# An antibody interface on a bacterial DUF2442 protein

The target is a bacterial DUF2442 domain-containing protein, possibly one domain of a longer chain. The site spans several beta strands and nearby loops, where acidic side chains lie among hydrophobic ones.

Target sequence: MLERLKYLPKIIDAKYIGNFTIEVEFDNGERKRINCRKYLKGKIFEELKDEEKFKEFFIDGYTVCWPNGADIAPETLYLEGENH

The starting binder is an antibody Fv: VH: EVQLVESGGGLVQPGGSLRLSCAASGFNFKYFNMNWVRQAPGKGLEWVGEILTKRNDYTTHYAESVKGRFTISRDDSKNSLYLQMNSLKTEDTAVYYCARIPNRRQLVGGGELARSPWGQGTTVTVSS VL: DIVMTQTPLSLSVTPGQPASISCKSSQSLVLSFGHIFLNWVLQKPGQSPQRLIYEASKRDSGVPDRFSGSGSGTDFTLKISRVEAEDVGVYYCMQTYDYPTFGQGTKLEIK

Here is the predicted structure of the unmutated complex.
Amino acid sequence: MLERLKYLPKIIDAKYIGNFTIEVEFDNGERKRINCRKYLKGKIFEELKDEEKFKEFFIDGYTVCWPNGADIAPETLYLEGENH
Amino acid sequence: EVQLVESGGGLVQPGGSLRLSCAASGFNFKYFNMNWVRQAPGKGLEWVGEILTKRNDYTTHYAESVKGRFTISRDDSKNSLYLQMNSLKTEDTAVYYCARIPNRRQLVGGGELARSPWGQGTTVTVSS
Amino acid sequence: DIVMTQTPLSLSVTPGQPASISCKSSQSLVLSFGHIFLNWVLQKPGQSPQRLIYEASKRDSGVPDRFSGSGSGTDFTLKISRVEAEDVGVYYCMQTYDYPTFGQGTKLEIK
């Protein structure tokens, strides 16, 4: 049986805090900071290694997305984020 | 180059139906929530409704004044937004605009993502 | 629904003079990280609405710097430092914290 999160994370707010790090707020009120450099692998993420392009993210009502179609699963941000 | 172009307006009798279309170009339509806004003659702006993205199951929300009579849909393969209006009333007479309106259900940063284009509008007249 | 109240509803301004429009919301329009869901929209005569200002104070591309927005929480202001003939039209504040609602509009005319 695959491990399951009881909480289904959704991101309701986010801000860029520098050095490819985003602070996010989840709909349960928790806030976490994530250094996203480790996720910038593969073709769709290559252009996001440019900090100016990385900063042009949006929250689509669920998670962090970029205009080129890249996104990061909200479960990943929740499980790997550092509480703040 | 970002454009929204509405069509399908016209004259219709009370109780009738009409379908509006909005053709989008110059941005990646499928990633954005879309809205309809209307303006009755000589009046202010009134939000009609929104449709969310595929990731959010194309969920729709409506102003109370149109709930149950209007249906918003989209076809991401055609970059098109639609408004089906049924059981039309004289109070529905207005210019109808499609618009991309950033809000907290889709938070955007800045730059091109923060753009909020509005179309030129299409006129709906409900009169006997 | 979030009620937006604009004052004044009408302005007649001599060219070159400043103008100021107030907008008040029935609840705060700010998220905890500082996003502000207050916008200013201009509808020029015979034209469709166009957004001028977002997040209370950020100008859209192409908007002259004589337009400035300020405010947070529930009280917001749009200022035009020097009104020009091309500025005539109806100005709406619009909140997007929840389902969008608009102020009544402020008609700006040149005297």
């Amino acid at each position: 049986m695959l491990e399951r999160l009881k909480y289904l994370p959704k991101i309701i707010d986010a801000k860029y805090i520098g050095n490819f790090t985003i602070e996010v707020e989840f709909d349960n009120g928790e806030r976490k900071r994530i250094n996203c450099r480790k996720y910038l692998k593969g073709k769709i993420f290559e252009e996001l290694k440019d900090e100016e392009k990385f900063k042009e993210f949006f929250i689509d009502g669920y998670t962090v997305c970029w205009p080129n179609g890249a996104d990061i699963a909200p479960e990943t941000l929740y499980l790997e984020g550092e509480n703040h | 180059e970002v454009q929204l172009v509405e069509s399908g307006g016209g004259l219709v009798q009370p109780g009738g139906s009409l379908r509006l279309s909005c053709a989008a170009s110059g941005f990646n339509f499928k990633y954005f929530n879309m809205n309809w806004v209307r303006q009755a003659p000589g009046k202010g702006l009134e939000w009609v409704g929104e449709i969310l993205t595929k990731r959010n199951d194309y969920t729709t929300h409506y102003a109370e004044s149109v709930k149950g009579r209007f249906t918003i849909s989209r076809d991401d393969s055609k970059n098109s937004l639609y408004l089906q209006m049924n059981s039309l009333k004289t109070e529905d007479t207005a210019v109808y605009y499609c618009a991309r309106i950033p809000n907290r259900r889709q938070l955007v940063g800045g730059g091109e993502l923060a753009r909020s284009p509005w179309g030129q509008g299409t006129t709906v007249t409900v009169s006997s | 629904d979030i009620v937006m109240t604009q004052t004044p509803l009408s302005l007649s301004v001599t060219p070159g003079q400043p103008a100021s429009i107030s907008c008040k919301s029935s609840q705060s329009l700010v998220l905890s990280f500082g996003h502000i869901f207050l916008n200013w929209v201009l509808q020029k005569p015979g034209q469709s609405p166009q957004r001028l200002i977002y997040e209370a104070s950020k100008r859209d591309s192409g908007v002259p710097d004589r337009f400035s927005g300020s405010g947070s929480g529930t009280d917001f202001t749009l200022k035009i430092s020097r009104v020009e003939a091309e500025d005539v039209g109806v100005y709406y504040c619009m909140q997007t914290y929840d389902y969008p609602t608009f102020g009544q509009g402020t008609k700006l005319e040149i005297k």

Structures and binding outcomes alike come from prediction, and nothing here is measured. Binder residues carry H: for the heavy chain or L: for the light chain, and residues without a prefix are the target's. Numbering is sequential along each chain. Each step is made from the best design so far and compared with it.

## The heavy-chain loops and CDR-L1

Step 1 combines H:Asn56Glu and H:Leu113Gly. In CDR-H2, H:Asn56 hydrogen-bonds to the Asp60 backbone, and in CDR-H3, H:Leu113 rests against Glu56, Phe57, Phe58 and Pro67.

Predicted binding is reduced. The glutamate forms a salt bridge with Lys10, but the glycine only grazes Phe58 and Pro67, which H:Phe32 and H:Glu112 now contact. Lost leucine packing is a plausible cause, although the two replacements cannot be separated.

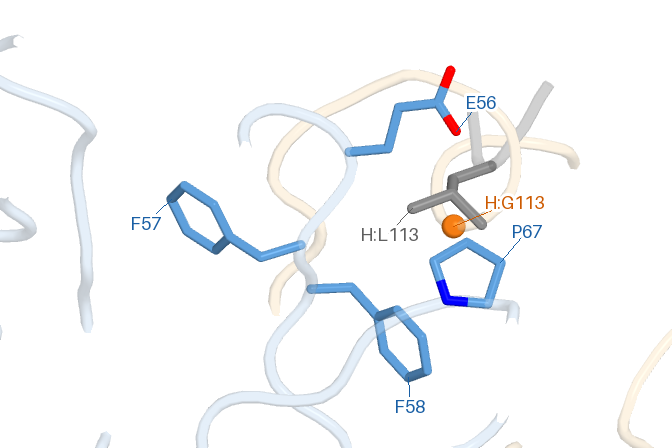
H:Leu113Gly, with the old side chain in gray, the new residue in orange, and target Glu56, Phe57, Phe58 and Pro67 in blue. In every panel, a dashed line is a polar contact in that particular model; the text counts only contacts that most of the models share.

Step 2 pairs H:Gln106Trp with L:Phe33His. The glutamine brushes the stretch from Phe58 to Gly61. L:Phe33, in CDR-L1, lies across Asp13 to Lys15, Glu23 to Glu25 and Arg31, and its backbone hydrogen-bonds to Asp13.

This design is predicted to bind far worse. It cannot be placed reliably on the target, so contacts cannot show whether the bulky tryptophan, the more polar histidine or both are responsible.

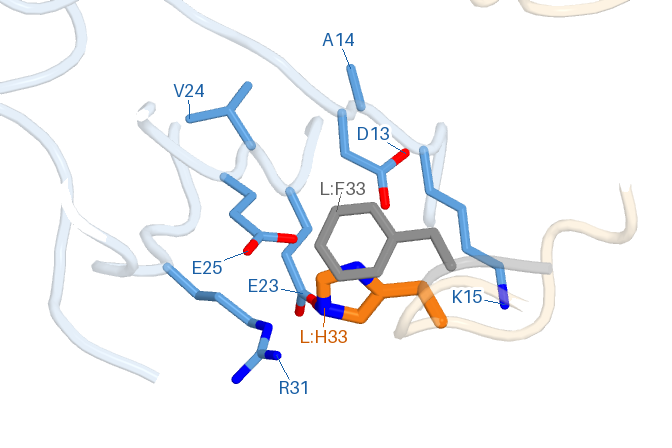
L:Phe33His beside target Asp13 to Lys15, Glu23 to Glu25 and Arg31.

Step 3 makes H:Arg55Lys in CDR-H2, where the arginine forms salt bridges with Asp60 and Asp71 and leans on Tyr62.

Predicted binding is essentially unchanged, and the arginine stays. Lysine retains only the Asp71 bridge, and L:His35 loses its bond to the Ala14 backbone. A positive charge near this acidic loop may matter more than its exact shape.

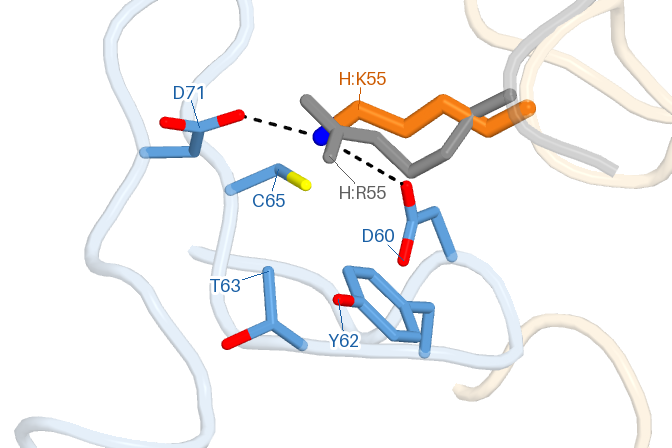
H:Arg55Lys with target Asp60, Tyr62 and Asp71.

## The light-chain loops

Step 4 introduces L:Leu31Ala and L:Phe33Met. The leucine sits against Asp13, and the phenylalanine covers the strand surface around it.

The pair is predicted to bind about as well and is not kept. Alanine hardly reaches Asp13, but methionine preserves the phenylalanine's contacts, including the backbone bond. L:Ser32 now bonds to Arg31 through its backbone instead of its side chain. A flexible hydrophobic side chain can apparently stand in for the ring.

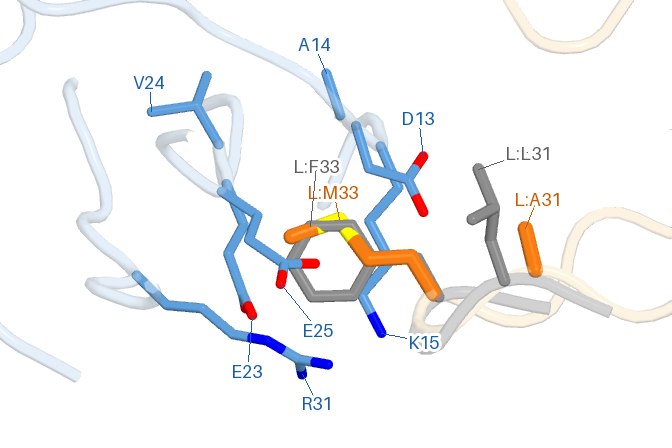
L:Leu31Ala and L:Phe33Met near target Asp13, Lys15, Glu25 and Arg31.

Step 5 is L:Tyr99Phe, at a CDR-L3 position with no lasting target contact.

Predicted binding stays about the same, so the tyrosine remains. Phenylalanine does not engage the target either, suggesting that the hydroxyl matters little.

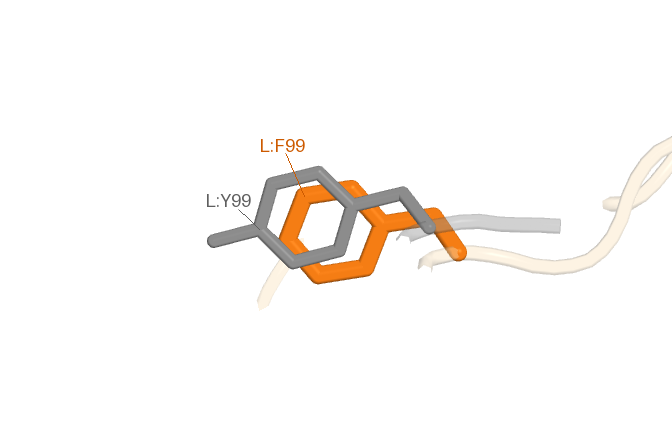
L:Tyr99Phe, with no target residue near enough to draw.

Step 6 makes L:Phe33Trp, enlarging the ring that spans the strands bearing Asp13 and Glu25.

The variant is predicted to bind worse. Its placement is too uncertain to yield contacts, though the larger ring may fit this surface less easily than phenylalanine or methionine.

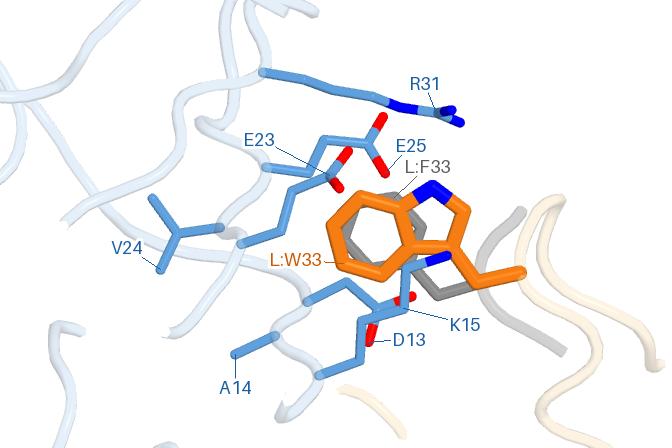
L:Phe33Trp beside target Asp13 to Lys15, Glu23 to Glu25 and Arg31.

## The Phe57 to Ile59 strand and its neighbors

Step 7, H:Leu113Glu, puts a charge where leucine meets Glu56, Phe57, Phe58 and Pro67.

Predicted binding is reduced. The glutamate still touches Glu56 and Pro67 but no longer packs against the phenylalanines, and its charge lies close to that of Glu56. Repulsion and lost hydrophobic contact probably both contribute.

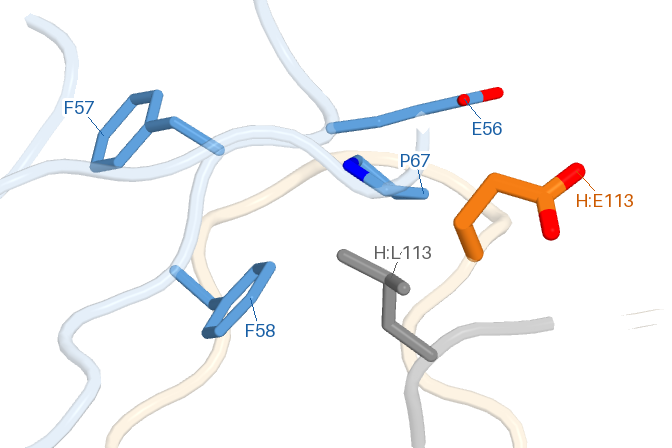
H:Leu113Glu with target Glu56, Phe57, Phe58 and Pro67.

Step 8 makes H:Leu107Gln in CDR-H3. The leucine nestles against Asp13 and Ile59, and its backbone pairs with that of Ile59.

The design is predicted to bind worse. Glutamine keeps these contacts and adds hydrogen bonds to Asp13 and the Ile12 backbone, while H:Leu113 loses its packing against Phe57. The added bonds may not repay the cost of taking a polar amide out of water.

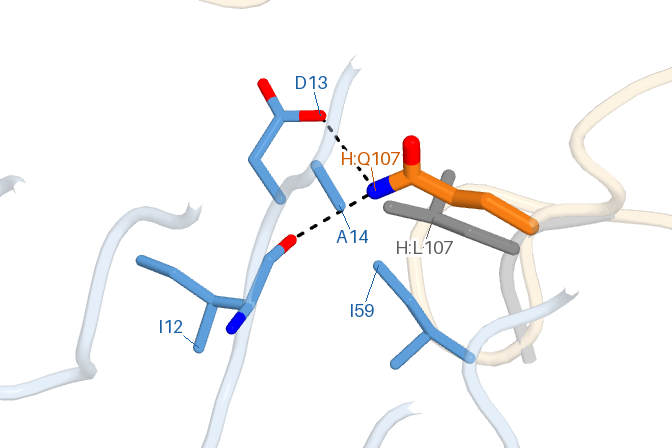
H:Leu107Gln among target Ile12, Asp13, Ala14 and Ile59.

Step 9 is H:Asn28Asp in CDR-H1, where the asparagine just skims Pro67.

With predicted binding about unchanged, the starting design remains the best so far. Aspartate makes the same glancing contact, probably too peripheral for its charge to matter.

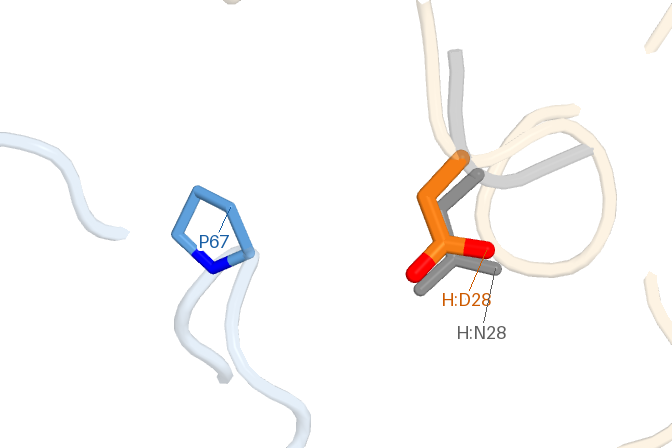
H:Asn28Asp next to target Pro67.

Step 10 combines H:Gly109Ile with L:Tyr99Phe. The CDR-H3 glycine makes a backbone-to-backbone hydrogen bond with Phe57, while the tyrosine has no stable contact.

Predicted binding is improved, and both replacements are carried forward. Isoleucine keeps the backbone bond and adds packing against Ala14 and Phe57, while L:Phe99 stays unengaged. Since L:Tyr99Phe alone is neutral, the gain likely comes from isoleucine filling space that glycine leaves empty.

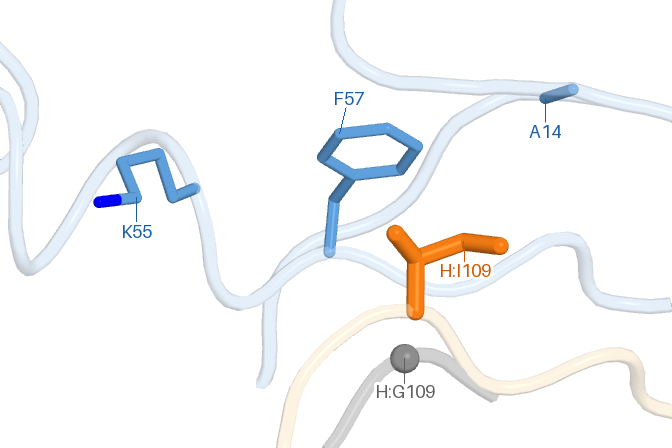
H:Gly109Ile with target Ala14, Lys55 and Phe57.

## The surface around Asp13

Step 11 makes L:Ser32Ile in CDR-L1. The serine hydrogen-bonds to Glu25 and Arg31.

This replacement reduces predicted binding. Isoleucine has only faint contact with Asp13, Glu25 and Arg31. Its side chain cannot hydrogen-bond, which likely makes it a poor partner for these charged residues.

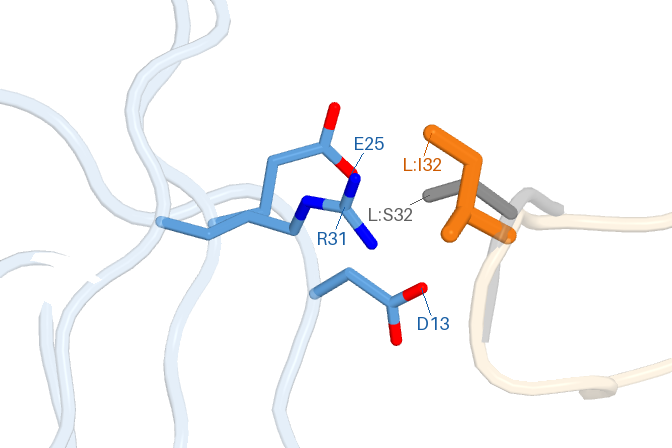
L:Ser32Ile near target Asp13, Glu25 and Arg31.

Step 12, H:Leu107Pro, replaces the leucine that lies against Asp13 and Ile59 and pairs with the Ile59 backbone.

The variant is predicted to bind worse. Proline keeps both kinds of contact with Ile59 but loses Asp13, while H:Tyr31 and H:Phe32 gain packing against Phe58. Together with the glutamine result, this suggests that both leucine's reach and its nonpolar character matter.

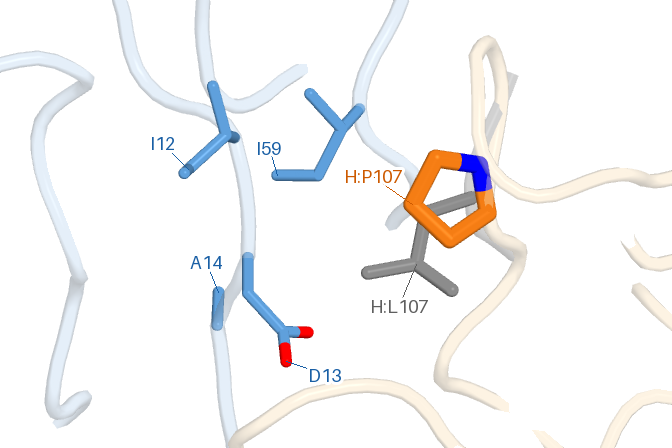
H:Leu107Pro among target Ile12, Asp13, Ala14 and Ile59.

## The flanks of CDR-H3 and the adjoining loops

Step 13 reverses a charge with H:Arg115Glu. The arginine has no persistent contact with the target.

The design is predicted to bind better and becomes the best so far. The glutamate also stays out of contact. Elsewhere, H:Arg55 gains packing against Asp71, while H:Val108 and H:Leu113 lose theirs against Phe58. These contacts do not explain the gain, though an indirect effect on loop shape is possible.

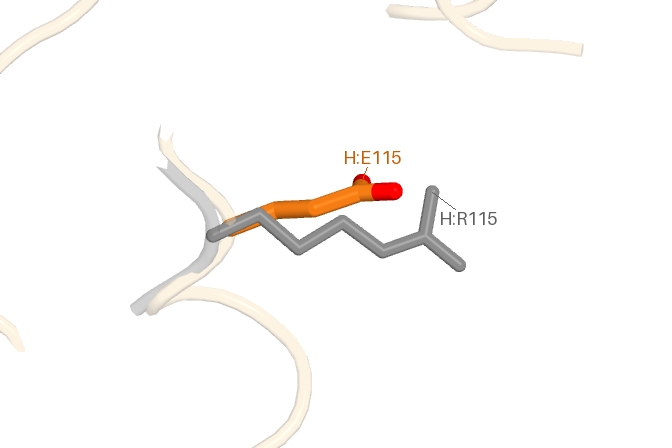
H:Arg115Glu, with no target residue close enough to show.

Step 14 pairs H:Tyr31Ala with H:Leu113Asn. In the best design so far, the CDR-H1 tyrosine covers Pro67, Asn68 and Gly69, and the leucine contacts Glu56, Phe57 and Pro67.

Predicted binding is greatly reduced. Alanine merely grazes Phe58 and Pro67. Asparagine touches Pro67 and bonds to the Glu56 backbone, but the backbone bonds from H:Gly110 to Phe57 and from H:Gly111 and H:Glu112 to Glu56 disappear. Removing both large side chains may loosen this edge of the interface, although neither replacement can be blamed alone.

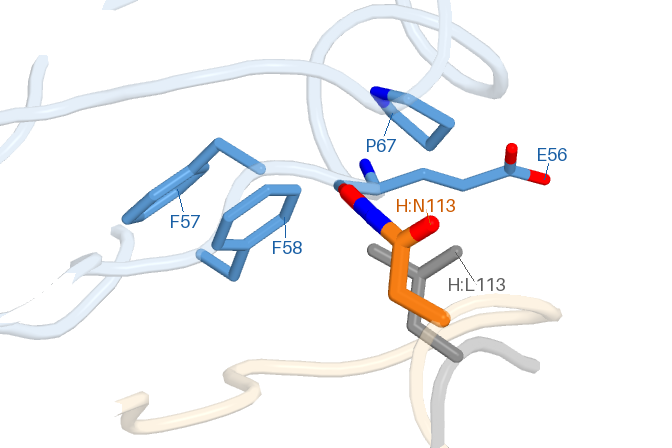
H:Leu113Asn with target Glu56, Phe57, Phe58 and Pro67.

Step 15 makes H:Asn103Thr, at a CDR-H3 position that does not consistently touch the target.

Predicted binding is improved, and the threonine is kept. It makes no steady contact either, and H:Gly110 loses its backbone bond to Phe57, so the contacts leave the gain unexplained.

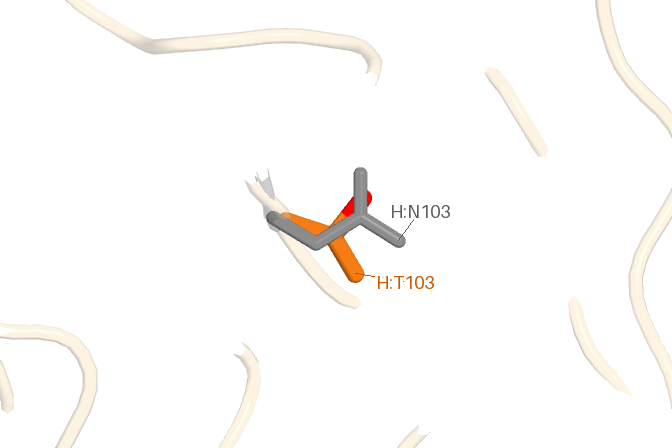
H:Asn103Thr, with no target residue within drawing range.

Step 16 applies L:Phe33Trp to this updated design. The phenylalanine still covers the same strand surface and bonds to Asp13 through its backbone.

The variant is predicted to bind worse and is dropped. Tryptophan covers the same residues but loses the backbone bond. L:Ser32 also loses a hydrogen bond to Asp13, while L:His35 gains one. The larger ring probably shifts the loop.

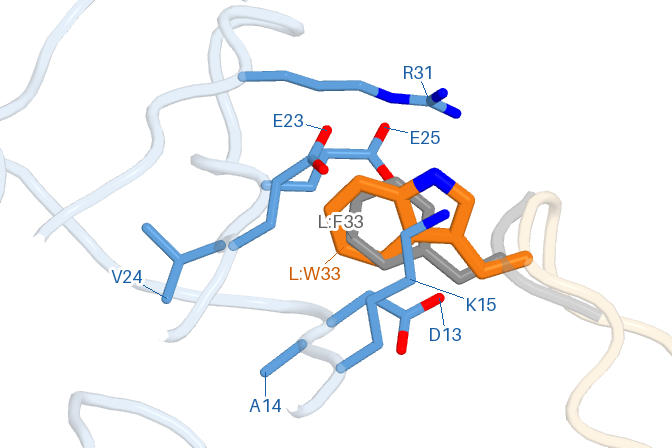
L:Phe33Trp with target Asp13 to Lys15, Glu23 to Glu25 and Arg31.

## The whole interface

The best design overall carries H:Asn103Thr, H:Gly109Ile, H:Arg115Glu and L:Tyr99Phe, and is predicted to bind far better than the start.

Its sequence is: VH: EVQLVESGGGLVQPGGSLRLSCAASGFNFKYFNMNWVRQAPGKGLEWVGEILTKRNDYTTHYAESVKGRFTISRDDSKNSLYLQMNSLKTEDTAVYYCARIPTRRQLVIGGELAESPWGQGTTVTVSS VL: DIVMTQTPLSLSVTPGQPASISCKSSQSLVLSFGHIFLNWVLQKPGQSPQRLIYEASKRDSGVPDRFSGSGSGTDFTLKISRVEAEDVGVYYCMQTYDFPTFGQGTKLEIK

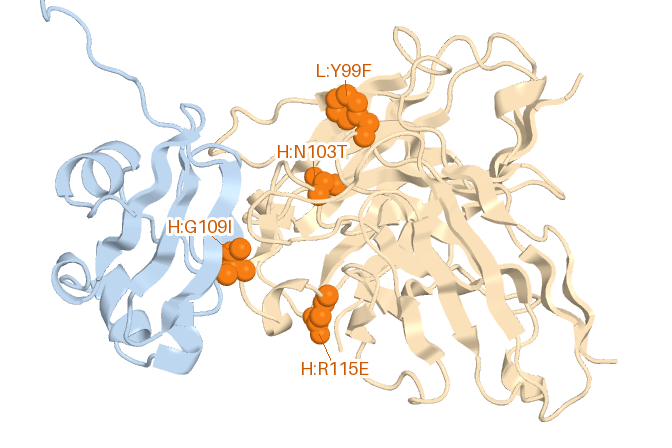
The final complex, with the target in pale blue, the binder in pale orange and the side chains that differ from the start as orange spheres.

The predictions favor a CDR-H3 that pairs its backbone with Phe57 and Ile59 and supports those bonds with aliphatic side chains: H:Leu107, H:Ile109 and H:Leu113. Beside it, H:Tyr31 covers the Pro67 loop, and H:Arg55 faces Asp60 and Asp71 with a positive charge that lysine can also supply. In CDR-L1, they favor the small hydrogen-bonding L:Ser32 next to a hydrophobic side chain about the size of L:Phe33. H:Thr103 and H:Glu115 are favored too, without steady contact of their own.

The predictions argue against polar or shortened side chains in place of H:Leu107 or H:Leu113, a negative charge close to Glu56, a bulky nonpolar substitute for L:Ser32, and tryptophan in place of L:Phe33.